Researcher: The target is a non-specific serine/threonine protein kinase from Bilateria, possibly a single domain of it: HFMHRFPAHLEFYISLGVKERQGIVGPQSVAIKIIDKSQLDAVNLEKIYREVQIMKMLDHPHIIKLYQVMETKSMLYLVTEFAKNGEIFDYLASHGRLSEAEARRKFWQILSAVEYCHSRKIVHRDLKAENLLLDNNMNIKIAGIPLDFGVFF

The starting design is a 76-residue minibinder: MREEIKAAARHIANVIALVFPDDRIESVRFVGEYFDPNRRLEFEVHFSEKRSEFRESNYITVIYDLDRGIIHIEDN

Predicted structure:
């Protein structure tokens, strides 16, 4: 449930508190992104469905995995991989800058994901710092791939 | 009931419980399988509570679109 309009990059609204289920035995944690379709015009809704279809096609260790889509008449629920350590720049603000070696490692992970997308004719037009998340092992997970398929008809 | 349908019922129940943790599922009943325009499985999911924020009654109809991998929920 959102108090605010969706921004251009959908990943910022899921503050049903990013619903998380971690048991003591360590079951997989997920994020649930909730989109109120009734608050969107037709253009933005089409963009969201297009982005959802793209996310379903992507399976890469450095891209947030979309596990399941569930929808009701008014709501769209996206069950995705959870990146426990959040946005890289928030992490850096708290922990200082990366060593040269670690910076190169993360850069390579980003390049690997970008190359994967390009091989499938998918481009990320606006890869921003807030889209660069860190999982529990400090590996990059790219979230919210915005797409423009107009180039590939 | 085929094992595929039982697996789908369990999957649907797990996803619903994950997304709506305050709604306790009592049962999942297989209603039917449809193929046109695409393969879908229909279930009725019944809850302990008479209603909640996402539903008006104690049950929902669930259409699992197997081709697209989408779980569609219809109230009442």
């Amino acid at each position: 449930h959102f108090m605010h309009r969706f921004p251009a990059h959908l990943e910022f609204y899921i503050s049903l508190g990013v619903k998380e289920r971690q048991g003591i035995v360590g079951p997989q944690s997920v994020a649930i992104k909730i989109i109120d379709k009734s608050q969107l015009d037709a253009v933005n809704l089409e963009k969201i469905y297009r982005e959802v279809q793209i996310m379903k096609m992507l399976d890469h260790p450095h891209i947030i995995k979309l596990y399941q889509v569930m929808e009701t008449k008014s709501m769209l629920y996206l069950v995705t991989e959870f990146a426990k350590n959040g946005e890289i720049f928030d992490y850096l603000a708290s922990h200082g800058r990366l060593s040269e070696a670690e910076a190169r490692r993360k850069f390579w992970q980003i390049l690997s994901a970008v190359e994967y997308c390009h091989s499938r004719k998918i481009v990320h037009r606006d890869l921003k710092a807030e889209n660069l998340l860190l999982d529990n092992n400090m590996n990059i997970k790219i979230a919210g791939i915005p797409l423009d398929f107009g180039v590939f008809f | 009931m085929r094992e595929e349908i039982k697996a789908a019922a369990r999957h649907i129940a797990n996803v619903i419980a994950l997304v709506f943790p305050d709604d306790r599922i009592e049962s999942v009943r297989f209603v039917g399988e449809y193929f046109d325009p695409n393969r879908r499985l229909e279930f009725e999911v019944h809850f302990s509570e008479k209603r909640s924020e996402f539903r008006e009654s104690n049950y929902i109809t669930v259409i699992y679109d197997l081709d697209r991998g989408i779980i569609h929920i219809e109230d009442n």

Where do they meet?

Modeller: The structures and binding effects here are all computed rather than measured. The binder's fourth strand pairs, backbone to backbone, with target V69 and E71. Its first helix lays V15, L18 and V19 across a hydrophobic patch formed by target V30, I32, M70, Y77 and V79. Each mutant is compared with the template, the best design so far.

Researcher: Does R to I at binder position 51 make binding stronger or weaker?

Modeller: Weaker, by prediction, so the template stays. Neither loop residue keeps contact with the target, and binder L18 gains a backbone hydrogen bond to target R21, so the contacts don't explain the loss.

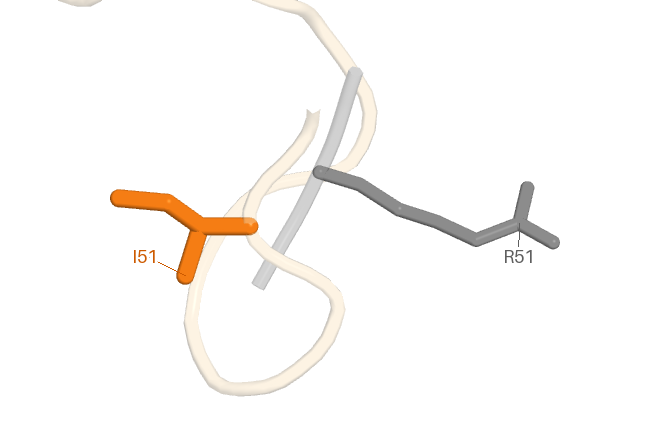
R to I at position 51, old side chain gray and new orange, with no target residue (blue in other close-ups) near enough to draw. In every panel, a dashed line is a polar contact in that particular model; the text follows the consensus of the predictions, so the two can differ.

Researcher: Would you expect I to V at position 73 to destabilise the complex?

Modeller: No, stability likely stays the same, and I73 is kept. The shorter side chain still rests against target M70 and T72, and the strand still pairs with target E71, although binder H72 stops packing there.

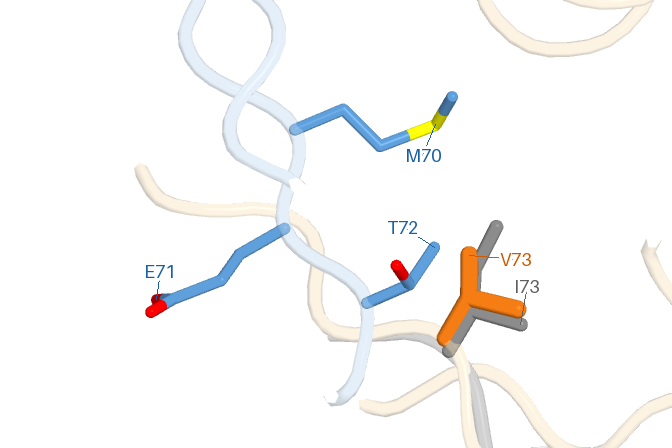
I to V at position 73, with target M70, E71 and T72.

Researcher: Does binding survive H to Y at position 72 intact?

Modeller: Yes, it is predicted intact, though H72 stays. Tyrosine lies against target E71 without histidine's hydrogen bond, suggesting that bond is dispensable.

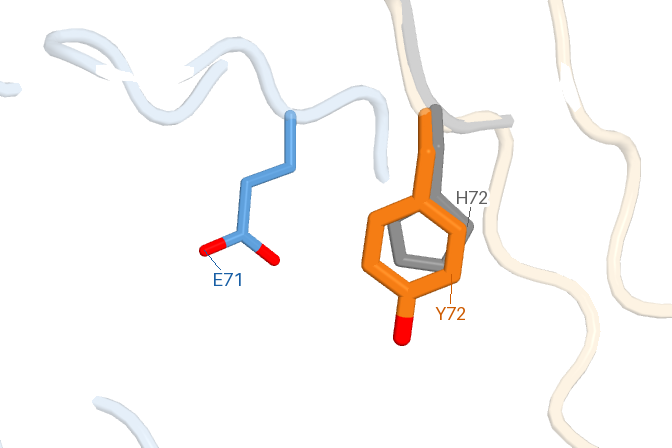
H to Y at position 72, with target E71.

Researcher: Stronger or weaker with V to M at position 15?

Modeller: Predicted stronger, and this becomes the template. Both helix residues touch target Q68 and M70, but the longer, flexible methionine may fill that space better, even though binder F20 and I73 lose contact with target M70.

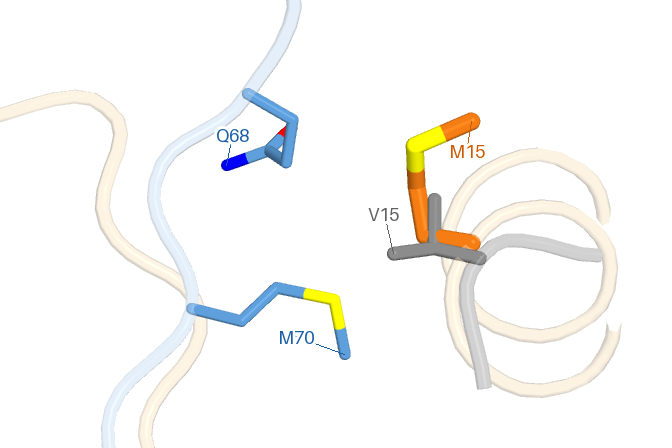
V to M at position 15, with target Q68 and M70.

Researcher: Would M to I at position 15, with R to Y at position 68, destabilise the complex?

Modeller: Yes, likely severely, so both are dropped. In the template, binder M15 meets target Q68 and M70, and binder loop residue R68 makes a backbone hydrogen bond to target K56. The mutant cannot be placed reliably, so its contacts are unknown, and neither substitution can be blamed alone.

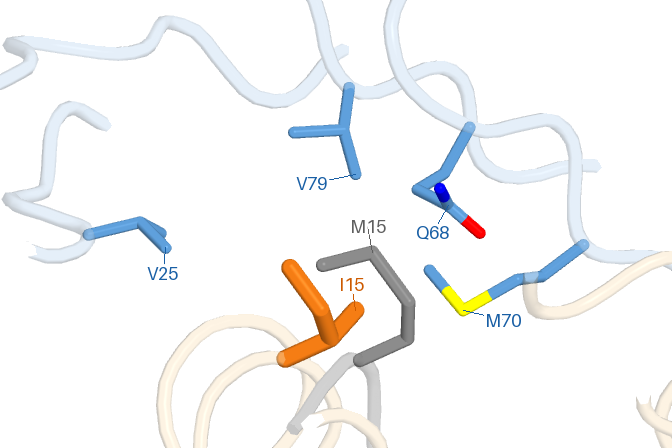
M to I at position 15, with target V25, Q68, M70 and V79.

Researcher: Does binding survive I to W at position 70?

Modeller: Yes, modelled binding is about equal, and I70 stays. On the pairing strand, isoleucine touches target V69, while tryptophan also reaches target Y49, V52 and E71. The broader contact brings no evident gain.

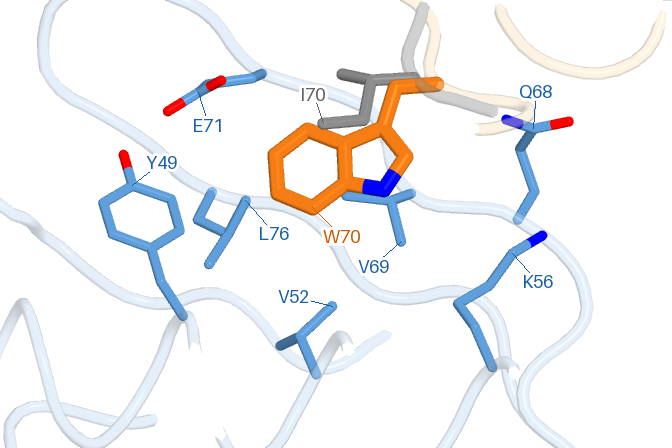
I to W at position 70, with target residues including Y49, V52, V69 and E71.

Researcher: Pick the word for L to F at position 18: stronger or weaker?

Modeller: Neither; the prediction is about equal, so leucine stays. It covers target G23, V25, V30, I32 and V79. Phenylalanine trades target I32 and V79 for I24 and Q28, and adds a backbone hydrogen bond to target R21, perhaps an even exchange.

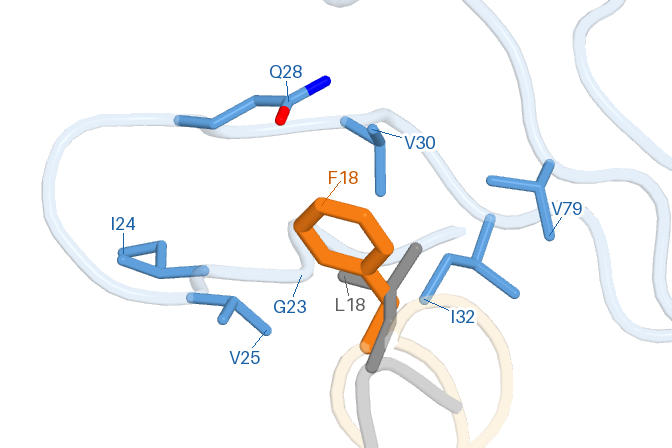
L to F at position 18, with target G23, I24, V25, Q28, V30, I32 and V79.

Researcher: Would L to W at position 18 destabilise the complex?

Modeller: No, stability is likely unchanged, as is the template. Tryptophan makes the same packing trade without that hydrogen bond. This surface seems open enough to accommodate a large ring.

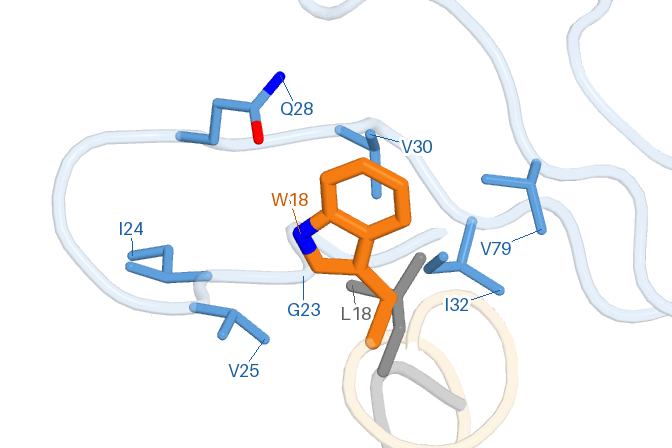
L to W at position 18, with target G23, I24, V25, Q28, V30, I32 and V79.

Researcher: Does binding survive F to Y at position 20 together with Y to W at position 64?

Modeller: Yes, and it is predicted to improve, so both enter the template. Binder loop residue F20 lies against target Y77, whereas Y20 only grazes target T72. Position 64, on the third strand, just brushes target Q68 either way. Binder N14 and I70 gain packing against target V25 and E71 respectively, so the benefit may be indirect, and neither substitution earns the credit alone.

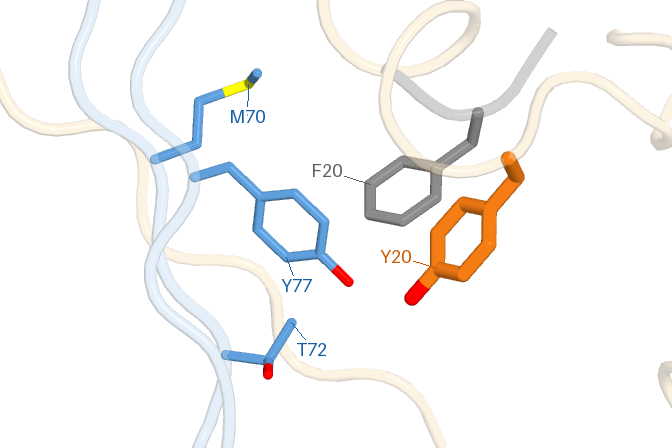
F to Y at position 20, with target M70, T72 and Y77.

Researcher: Is binding stronger or weaker with Y to H at position 20?

Modeller: Neither, as computed, and Y20 stays. Histidine gives up the faint touch on target T72, while binder I73 regains target M70. Direct contact from position 20 appears unnecessary.

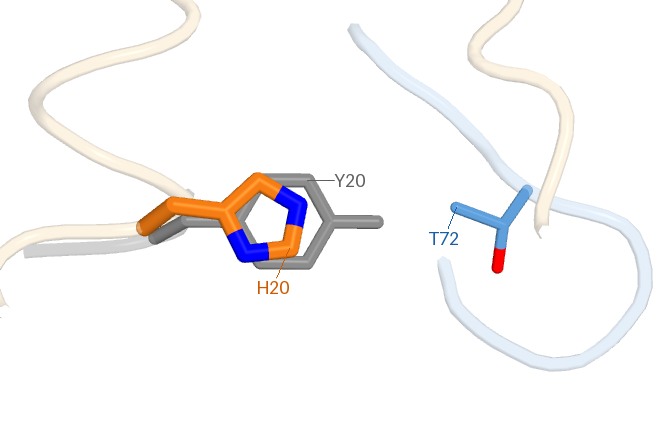
Y to H at position 20, with target T72.

Researcher: Would you expect L to Y at position 18, plus I to L at position 71, to destabilise the complex?

Modeller: Yes, likely by a lot, so neither is kept. Tyrosine loses target V79 but hydrogen-bonds to the backbone of target I24. Binder L71 retains the strand pairing and the packing against target Q68 and M70. Elsewhere, binder N14 and I70 lose their packing with target V25 and E71, and binder V19 loses a backbone hydrogen bond to target R21. A hydroxyl near a hydrophobic patch may be costly, or leucine may suit the strand less well than beta-branched isoleucine; this mutant cannot separate the two.

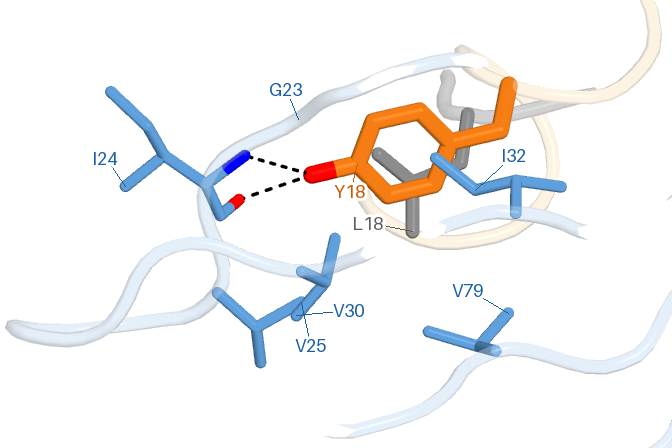
L to Y at position 18, with target G23, I24, V25, V30, I32 and V79.

Researcher: Does binding survive P to L at position 21 intact?

Modeller: Yes, it is expected to hold level, and proline stays. Both loop residues lean on target R21, so proline's rigid ring seems inessential.

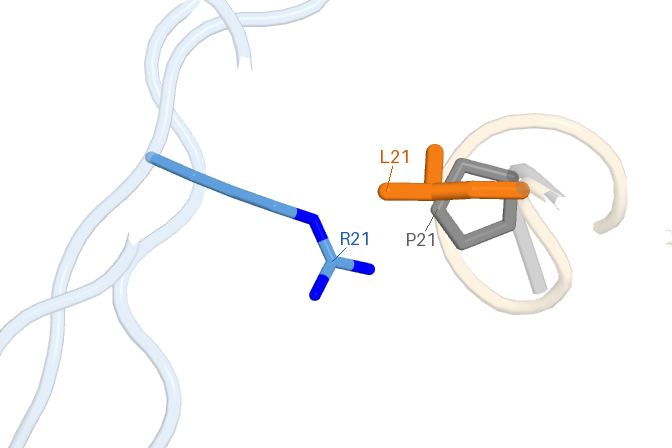
P to L at position 21, with target R21.

Researcher: Stronger or weaker for H to L at position 72?

Modeller: Predicted about equal, so histidine remains. Leucine cannot make histidine's hydrogen bond to target E71 and hardly reaches that residue, again suggesting that this side chain contributes little.

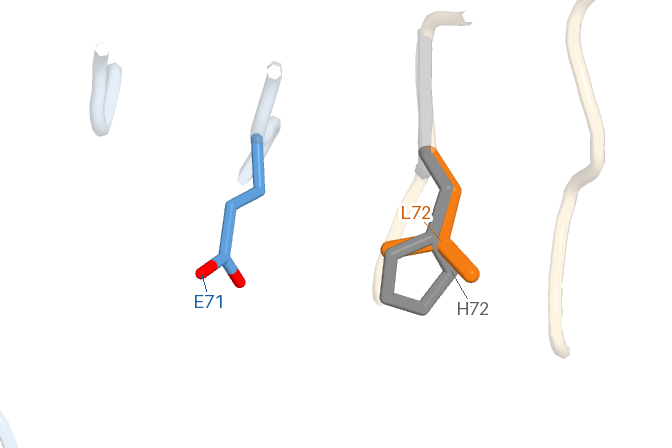
H to L at position 72, with target E71.

Researcher: Would I to V at position 70 destabilise the complex?

Modeller: No, stability likely holds, and the template stands. Valine keeps target V69 but loses target E71, and binder H72 loses its hydrogen bond. Size seems to matter little here among valine, isoleucine and tryptophan.

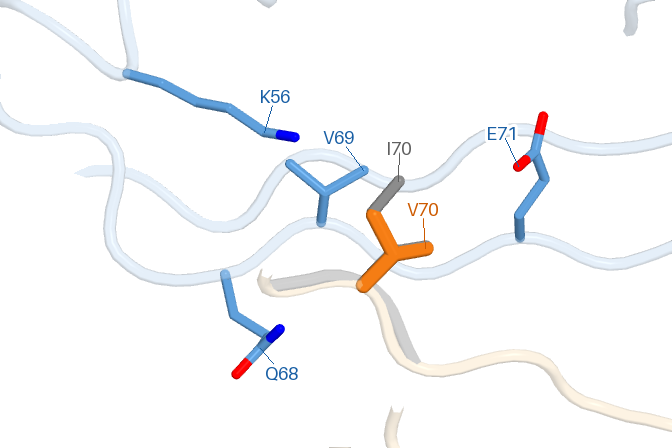
I to V at position 70, with target K56, Q68, V69 and E71.

Researcher: Does binding survive I to L at position 73?

Modeller: Yes, with no predicted gain, so I73 stays. Leucine preserves the pairing with target E71 and the contact with target T72, and adds target M70. The shared backbone pairing may matter more than side-chain shape.

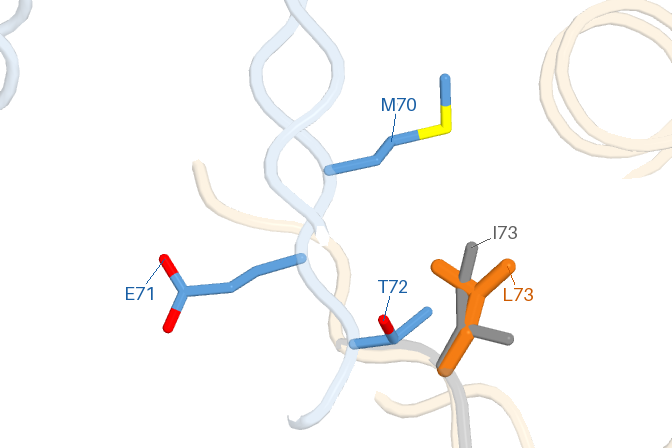
I to L at position 73, with target M70, E71 and T72.

Researcher: Take I to V at position 12 with W to Y at position 64: stronger or weaker?

Modeller: Neither, by prediction, so the template is unchanged. Helix position 12 has no lasting target contact with either residue, and position 64 still skims target Q68. Binder I70 loses its packing and H72 its hydrogen bond with target E71. Restoring tyrosine at no apparent cost hints that W64 is dispensable, though the accompanying substitution clouds that reading.

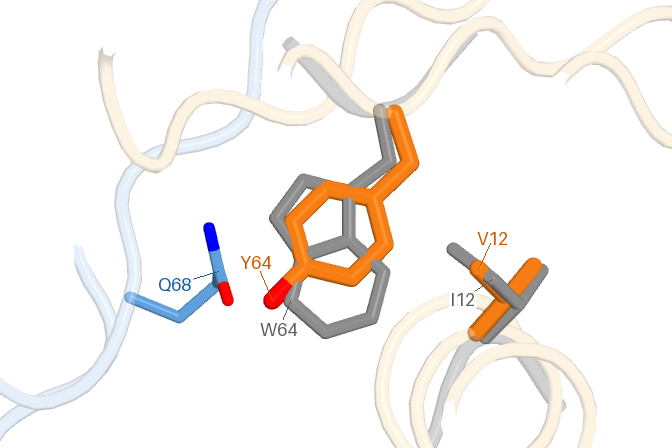
W to Y at position 64 and I to V at position 12, with target Q68.

Researcher: Would M to L at position 15, with R to H at position 68, destabilise the complex?

Modeller: Yes, a large loss is predicted, and both are discarded. Leucine still meets target Q68 and M70, but histidine loses the backbone hydrogen bond to target K56 and only brushes target Q68. Hydrogen bonds from binder H11 to target Q68 and binder V19 to target R21 also vanish. Either substitution, or both, could be responsible.

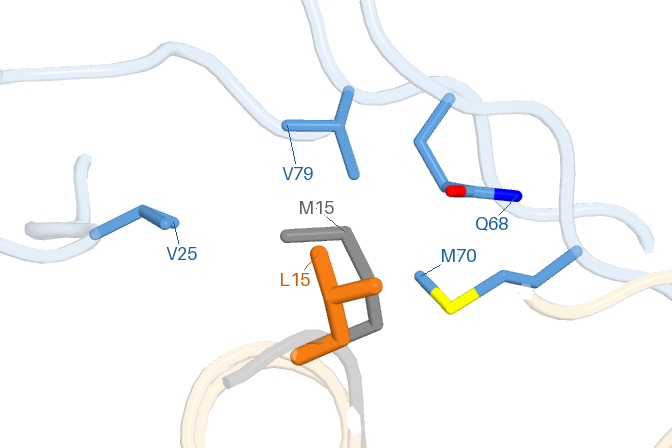
M to L at position 15, with target V25, Q68, M70 and V79.

Researcher: Which design comes out best?

Modeller: The template carrying M15, Y20 and W64, which has a confidently modelled interface and is predicted to bind far better than the start: MREEIKAAARHIANMIALVYPDDRIESVRFVGEYFDPNRRLEFEVHFSEKRSEFRESNYITVIWDLDRGIIHIEDN

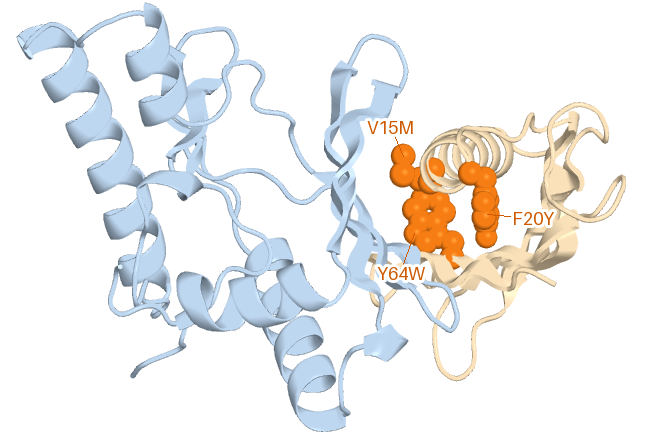
The final complex, target pale blue and binder pale orange, with side chains that differ from the start as orange spheres.

Researcher: What does this target want from a binder?

Modeller: The predictions favor a strand whose positions 71 and 73 pair with the target's backbone around V69 and E71, beside a helix covering the hydrophobic patch. Methionine at binder position 15, against target Q68 and M70, is the only gain traced to a single substitution. Binder position 18 suits leucine, phenylalanine or tryptophan, while positions 70 and 73 accept several hydrophobic side chains and position 72 needs no side-chain hydrogen bond. Binder Y20 and W64 are favored together, despite scant contact.

The predictions disfavor isoleucine at binder position 51, Y18 combined with L71, and replacing M15 and R68 together in either way tried. They give no reason to add bulk merely to touch more of the target.